Client: The target is the plasmid stabilization protein ParE from Pseudomonadaceae: MLTIALTDKAQSDLEGIHEYYATICGSVVANRIVIDVLGELESLRTFSGLGRRSEFPGVRELVLGRYPYAAPYRVKGDQVQVLRVLHHSMDR

The starting binder is a nanobody: QVQLVESGGSLVQPGGSLRLSCAASGRYSLIRVSGWFRQAPGKEREFVAAIKLAGGSTNYADSAKGRFTLSRDNTKNTVYLQMNSLKPDDTAVYYCAALVFSTGIRDPDRYHYWGQGTQVTVSS

Folding the sequences together gives this model.
Amino acid sequence: MLTIALTDKAQSDLEGIHEYYATICGSVVANRIVIDVLGELESLRTFSGLGRRSEFPGVRELVLGRYPYAAPYRVKGDQVQVLRVLHHSMDR
Amino acid sequence: QVQLVESGGSLVQPGGSLRLSCAASGRYSLIRVSGWFRQAPGKEREFVAAIKLAGGSTNYADSAKGRFTLSRDNTKNTVYLQMNSLKPDDTAVYYCAALVFSTGIRDPDRYHYWGQGTQVTVSS
Repeated sequence: MLTIALTDKAQSDLEGIHEYYATICGSVVANRIVIDVLGELESLRTFSGLGRRSEFPGVRELVLGRYPYAAPYRVKGDQVQVLRVLHHSMDR
Repeated sequence: QVQLVESGGSLVQPGGSLRLSCAASGRYSLIRVSGWFRQAPGKEREFVAAIKLAGGSTNYADSAKGRFTLSRDNTKNTVYLQMNSLKPDDTAVYYCAALVFSTGIRDPDRYHYWGQGTQVTVSS
């Protein structure tokens, strides 16, 4: 099982998600969403190939199932590094 | 996914000491802050102390400064609150909590995971 870490940028992205939902739905809902997002990211410790390949070599992208976010990540040694947590593009 | 279990709450005389423990289990690797809050009957839950797990930086409520000390044992995923010079005003249920962010550490509404609480009673 791999370790998992969020970059400073991914951490900031997650805090922005919290702030957004806290404003529109209150802190209880925002906390639950953050917990749910972290739970989906934790699956990469066991299933690091779960995300789809991206245009960047060595970077995969996990499309979250419960919320409209995607998380580019890479595996470096024994660690999954989550690079960002971004609102999924609706251009497709 | 993170479970927090407090222990160590007891009845003590004024001026006494207690050490509370908060044992964490589950997916603890993404937790950034461990905090202690307390709630006395008829009052709102208030901040007591917090420790940032990276670097070990601590923050104390004014009521706790000089009397309470946070420490941790990373090998056991356990945080300790040493409480000295206890006063009747310290009587409360003490809760440990975990935060996945490094800001907002004094705000109970920011914390994601909570223990069930441990009762501390300071009485003659």

Where do they meet?

Consultant: On a largely helical face of ParE. With each chain numbered sequentially, the binder's CDR1 lies against target I4, L6, Q11 and E42, while CDR3 covers Q11, L14, E15, H18, N31, V34, I35 and L38. Every structure and binding verdict here is computed, not measured. Each candidate adds binder mutations to the template, the best design so far.

Client: What about R32→Q, F101→L and R110→N? Binder R32 and R110 hydrogen-bond to target Q11 and H18 respectively, and F101 rests on target L14, E15, H18 and V34.

Consultant: Predicted affinity falls sharply, and no reliable pose emerges. Shortening three contacting side chains together may remove too much support.

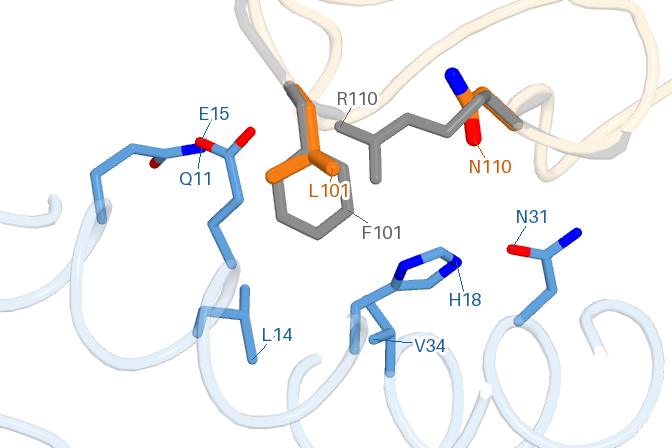
F101→L and R110→N near target L14, E15 and H18, with old side chains gray, new ones orange and target residues blue. These views use one predicted model apiece and draw its polar contacts as dashes; the text follows the consensus of the predictions, so the two can differ.

Client: And S29→N, Y111→R and Y113→W? S29 grazes target I4 and E42, Y111's backbone bonds to target N31, and Y113 leans on target I35.

Consultant: The modelled interaction gets much weaker. The binder's placement is uncertain, so contacts offer no explanation.

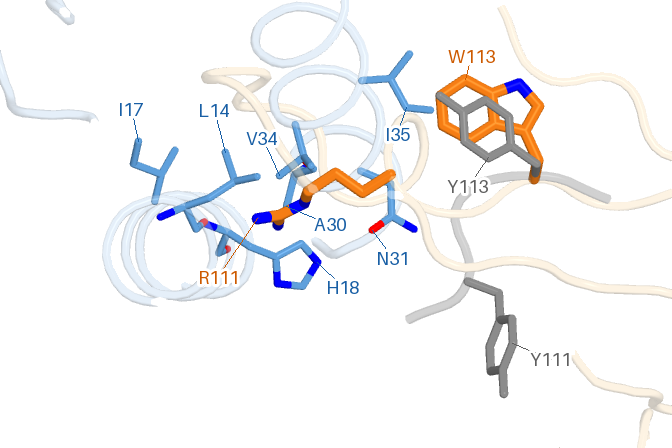
Y111→R and Y113→W near target H18, N31 and I35.

Client: How do S102→R and H112→Y fare? S102 has no regular partner, while H112 touches target N31, V34 and I35.

Consultant: Predicted affinity falls steeply. Without a dependable pose, neither mutation can be singled out.

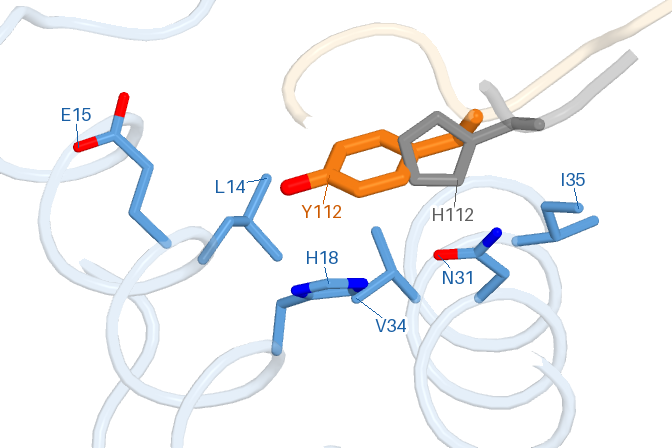
H112→Y beside target N31, V34 and I35.

Client: Suppose S102→R comes with S29→L and F101→L, replacing the serine near target I4 and E42 and the ring on target L14, E15, H18 and V34?

Consultant: Predicted affinity rises, and this becomes the template. R102 forms salt bridges with target D8 and E15, hydrogen-bonds to S12, lies along Q11 and bonds to E15 through its backbone. L101 gives up target V34, L29 finds no lasting partner, and R110 loses its hydrogen bond to target H18. A long cation between two acids is the likeliest benefit, though both CDR3 mutations also appear in weaker candidates, so context matters.

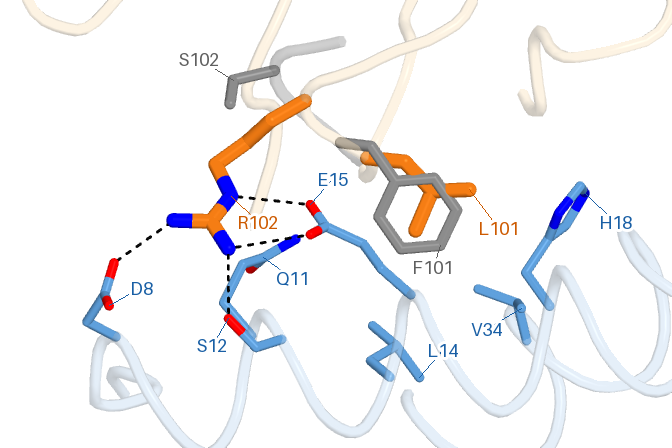
F101→L and S102→R with target D8, S12, E15 and H18.

Client: What of Y28→F and L30→F? Y28 now touches target E42 and R45, and L30 touches target L6.

Consultant: The modelled interaction gets stronger, and both carry forward. F30 spans target I4, L6 and L38. F28 leaves the interface, and L29 takes over against target E42 and R45. The larger ring at 30 probably covers that hydrophobic patch better, although the mutations are not separated.

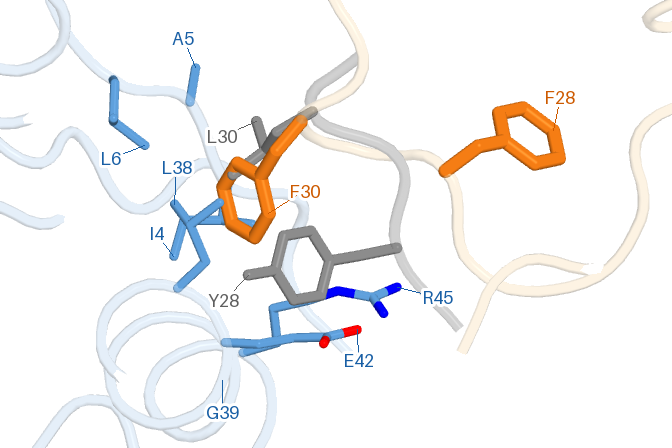
L30→F and Y28→F near target I4, L6, L38, E42 and R45.

Client: And R27→F with L101→F? R27 makes a salt bridge with target E42 but sits near the positive R45. L101 contacts target L14, E15 and H18.

Consultant: Predicted affinity falls. F27 lies on target I4, E42 and R45, and F101 regains target V34, but L29 loses E42 and R45, and V100 loses target I35. Those losses and the missing salt bridge may outweigh the added packing.

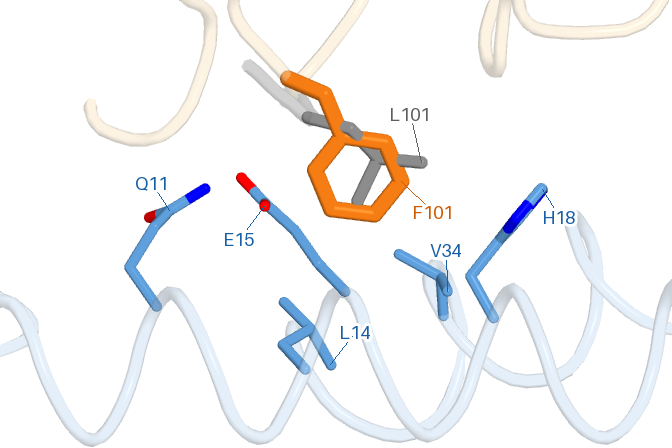
L101→F against target L14, E15, H18 and V34.

Client: What happens with L29→K, V100→I and Y113→H? L29 covers target I4, E42 and R45. V100 touches target I35 and L38 and bonds to Q11 through its backbone, and Y113 also touches I35.

Consultant: The modelled interaction gets far weaker. K29 only brushes target I4, I100 trades target I35 for V34, and H113 loses contact. Uncovering hydrophobic I35 from both positions plausibly contributes.

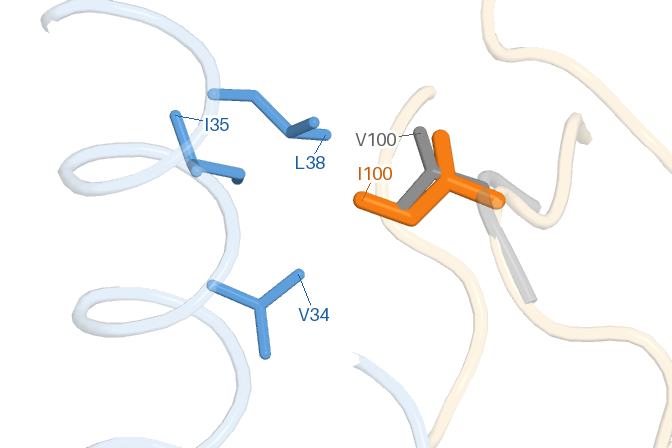
V100→I beside target V34, I35 and L38.

Client: How about F30→Y and Y111→E? F30 sits on target I4, L6 and L38, while Y111 skims target N31.

Consultant: There is a large fall in predicted affinity, with no trustworthy pose. A hydroxyl might be costly to bury in that nonpolar patch, but the glutamate could equally be responsible.

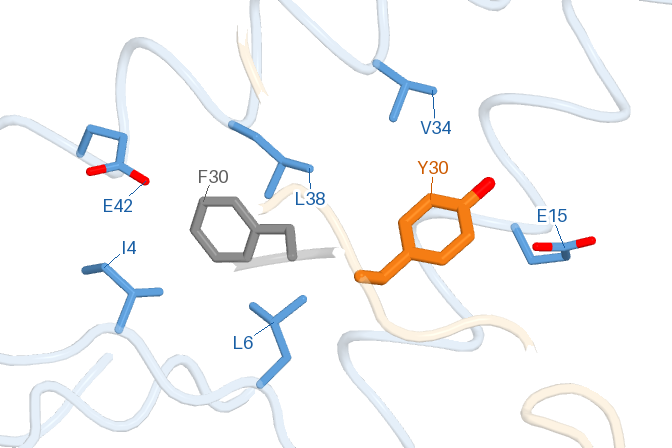
F30→Y near target I4, L6 and L38.

Client: What about the conservative L101→V and R102→K? L101 touches target L14, E15 and H18, and R102 links target D8, S12 and E15.

Consultant: Predicted affinity falls a long way. V101 no longer reaches target L14, and K102 keeps only packing and a backbone bond to target E15. Charge alone seems insufficient, perhaps because lysine lacks arginine's broad, forked tip for engaging several partners.

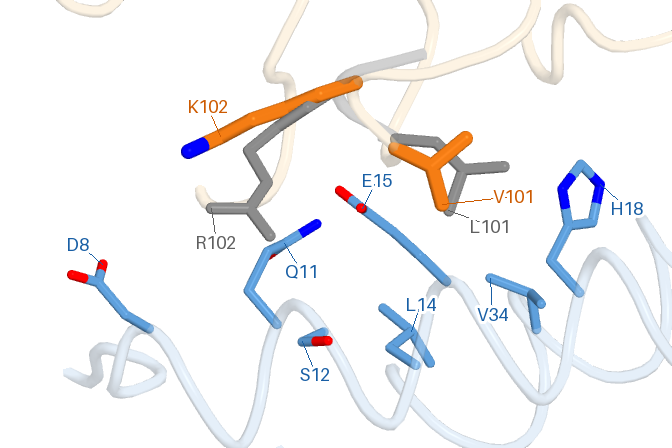
R102→K and L101→V with target D8, S12, L14 and E15.

Client: And D109→T with H112→Y? D109 bonds to target N31 through its backbone, and H112 rests on target N31 and I35.

Consultant: The modelled interaction gets stronger, giving a new template. Both keep those contacts, while T109 adds a hydrogen bond to target S27 and Y112 adds one to the target's R32. The two hydroxyls plausibly suit this polar edge, even though L101 slips off target L14. Y112 appears earlier in a much weaker candidate, so it is no guarantee by itself.

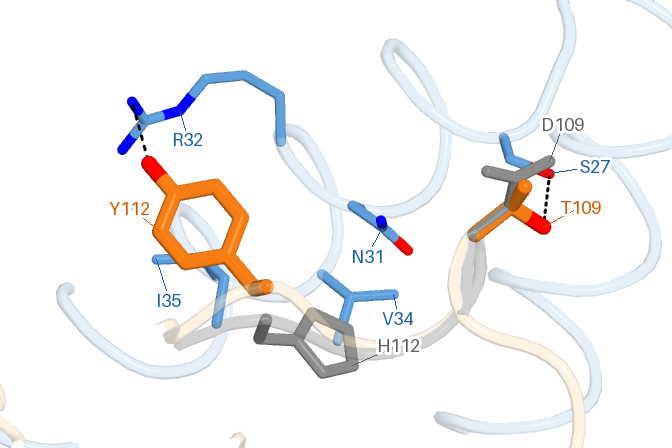
H112→Y and D109→T with target S27, N31, R32 and I35.

Client: What do T109→H and Y113→L do? T109 bonds to target S27 and N31, and Y113 lies against target I35.

Consultant: Predicted affinity falls. H109 keeps only the backbone bond to target N31, and L113 loses target I35. The salt bridge from binder R27 to target E42 also disappears, so the cost may be spread across both loops.

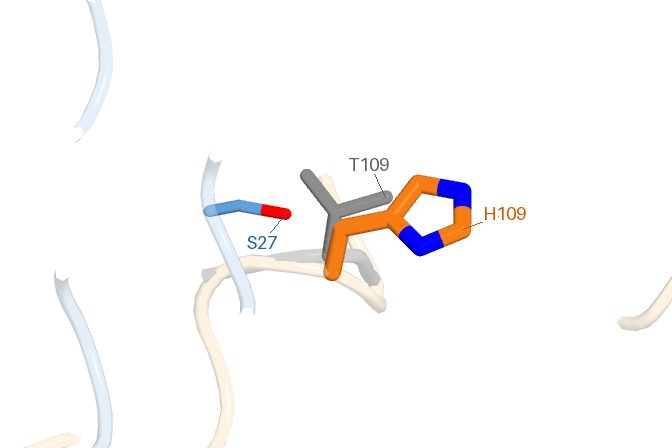
T109→H beside target S27.

Client: And R110→W with Y112→F? R110 touches target H18. Y112 touches target N31 and I35 and bonds to target R32.

Consultant: The modelled interaction gets weaker. W110 still lies on target H18, and F112 keeps its packing but cannot make the hydrogen bond. That suggests the hydroxyl matters, though tryptophan may share responsibility.

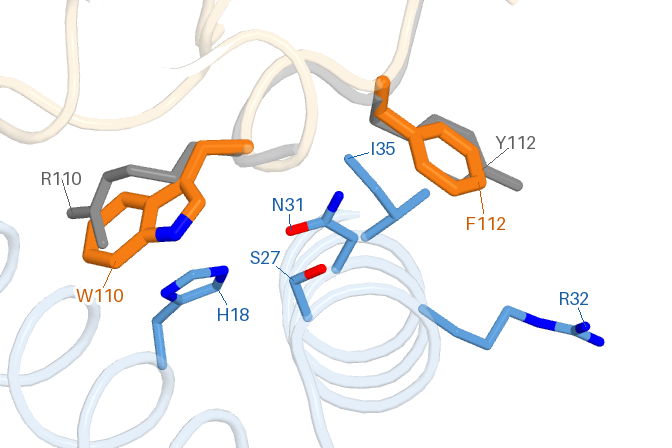
Y112→F and R110→W near target H18, N31, R32 and I35.

Client: What about R32→F and R102→I? Binder R32 hydrogen-bonds to target Q11, and R102 engages target D8, Q11, S12 and E15.

Consultant: Predicted affinity falls heavily. F32 shifts to target L6, while I102 keeps only packing on Q11 and the backbone bond to E15. V100 also loses its bond to target Q11. Binder T103 gains bonds to target E15, but these apparently cannot make up for nonpolar side chains facing a polar patch.

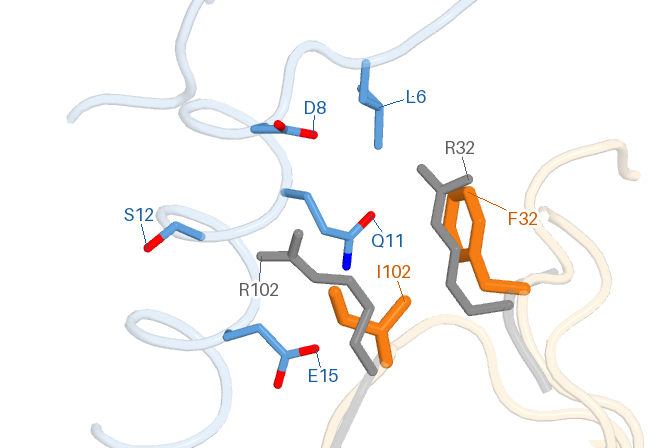
R102→I and R32→F with target L6, D8, Q11 and E15.

Client: And L101→I, R102→Q and R110→Y? L101 touches target E15 and H18, R102 bridges target D8 and E15, and R110 touches H18.

Consultant: A much weaker modelled interaction results. I101 keeps the same partners and Y110 adds target S27 and N31, but Q102 retains only its backbone bond to target E15. Losing the salt bridges is the likeliest cause.

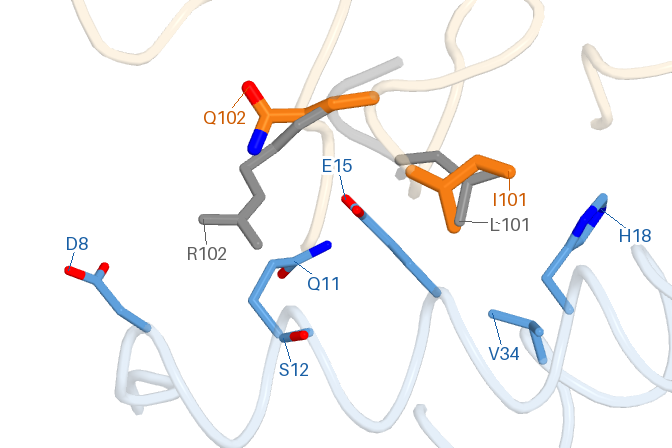
R102→Q and L101→I near target D8, S12, E15 and H18.

Client: How do R27→H and Y111→N fare? R27 pairs with target E42, and Y111 is only lightly against target N31.

Consultant: Predicted affinity falls markedly, and the pose is unresolved. Mostly neutral histidine would be a poor salt-bridge partner, though Y111 might also help shape CDR3.

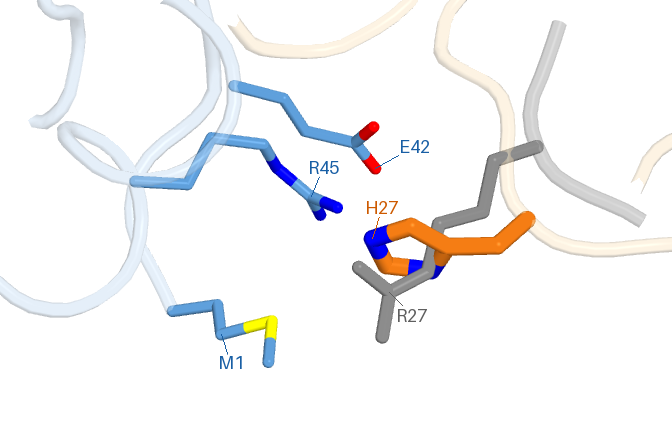
R27→H near target M1, E42 and R45.

Client: What of R27→Q, V100→G and T109→S? R27 pairs with target E42, V100 contacts target Q11, I35 and L38, and T109 bonds to target S27 and N31.

Consultant: The modelled interaction gets far weaker, with no convincing placement. Glutamine removes a charge, and glycine strips away packing and may loosen the loop, so several causes are possible.

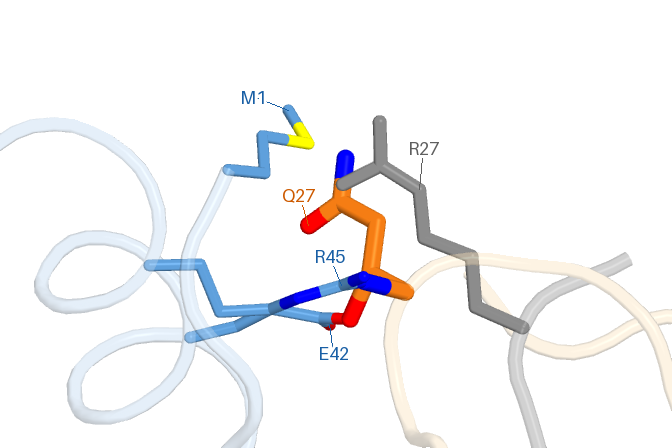
R27→Q near target M1, E42 and R45.

Client: And R102→L with Y111→T? R102 holds target D8, S12 and E15, while Y111 grazes target N31.

Consultant: Predicted affinity falls greatly, and the binder adopts a different pose. L102 just brushes target I35, and T111 has no stable contact. Removing the charged anchor may let the binder shift.

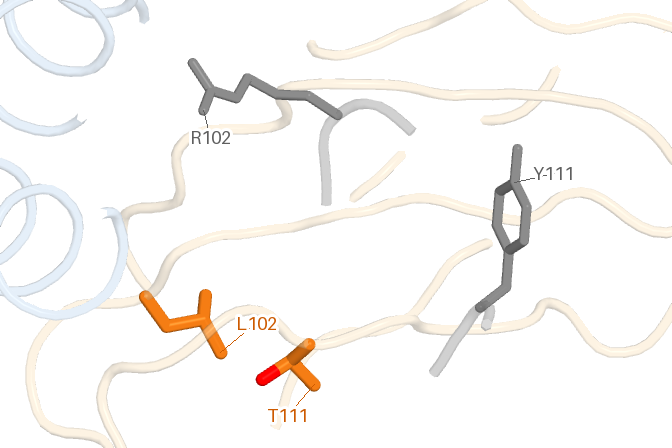
R102→L and Y111→T, with the old binder overlaid and no target residues drawn.

Client: Which design is best overall?

Consultant: The template carrying Y28→F, S29→L, L30→F, F101→L, S102→R, D109→T and H112→Y. Its modelled interface is confident, and its predicted affinity is far above the start's.

Its sequence is: QVQLVESGGSLVQPGGSLRLSCAASGRFLFIRVSGWFRQAPGKEREFVAAIKLAGGSTNYADSAKGRFTLSRDNTKNTVYLQMNSLKPDDTAVYYCAALVLRTGIRDPTRYYYWGQGTQVTVSS

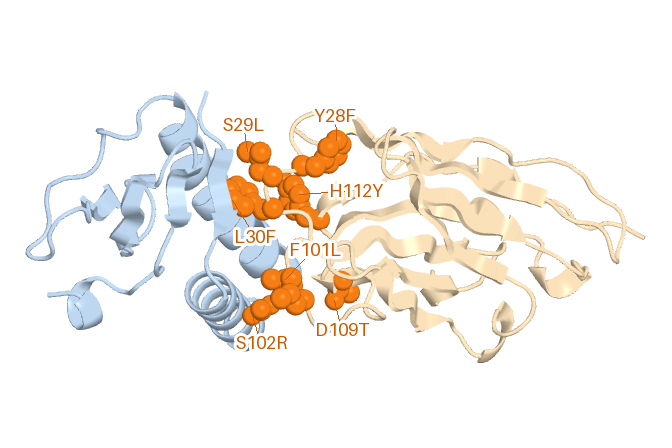
The whole complex, with the target pale blue, the binder pale orange and mutated side chains as orange spheres.

Client: So what does this target want from a binder?

Consultant: The predictions favor arginine at binder 102 for target D8, S12 and E15, at 27 for target E42, and at 32 for target Q11. They favor hydrophobic cover: F30 on target I4, L6 and L38, V100 on I35 and L38, and Y113 on I35. Leucines at 29 and 101 lie against target E42 and R45, and E15 and H18, respectively. At the polar edge, T109 and Y112 offer hydroxyls to target S27 and R32, with binder R110 resting on target H18.

The predictions argue against replacing R102, even with lysine, uncovering target I35, or trading polar bonds for aromatic bulk. Every candidate that changes Y111 also has much lower predicted affinity, despite its slight contact. Since mutations always come in groups, each single-position preference remains an inference.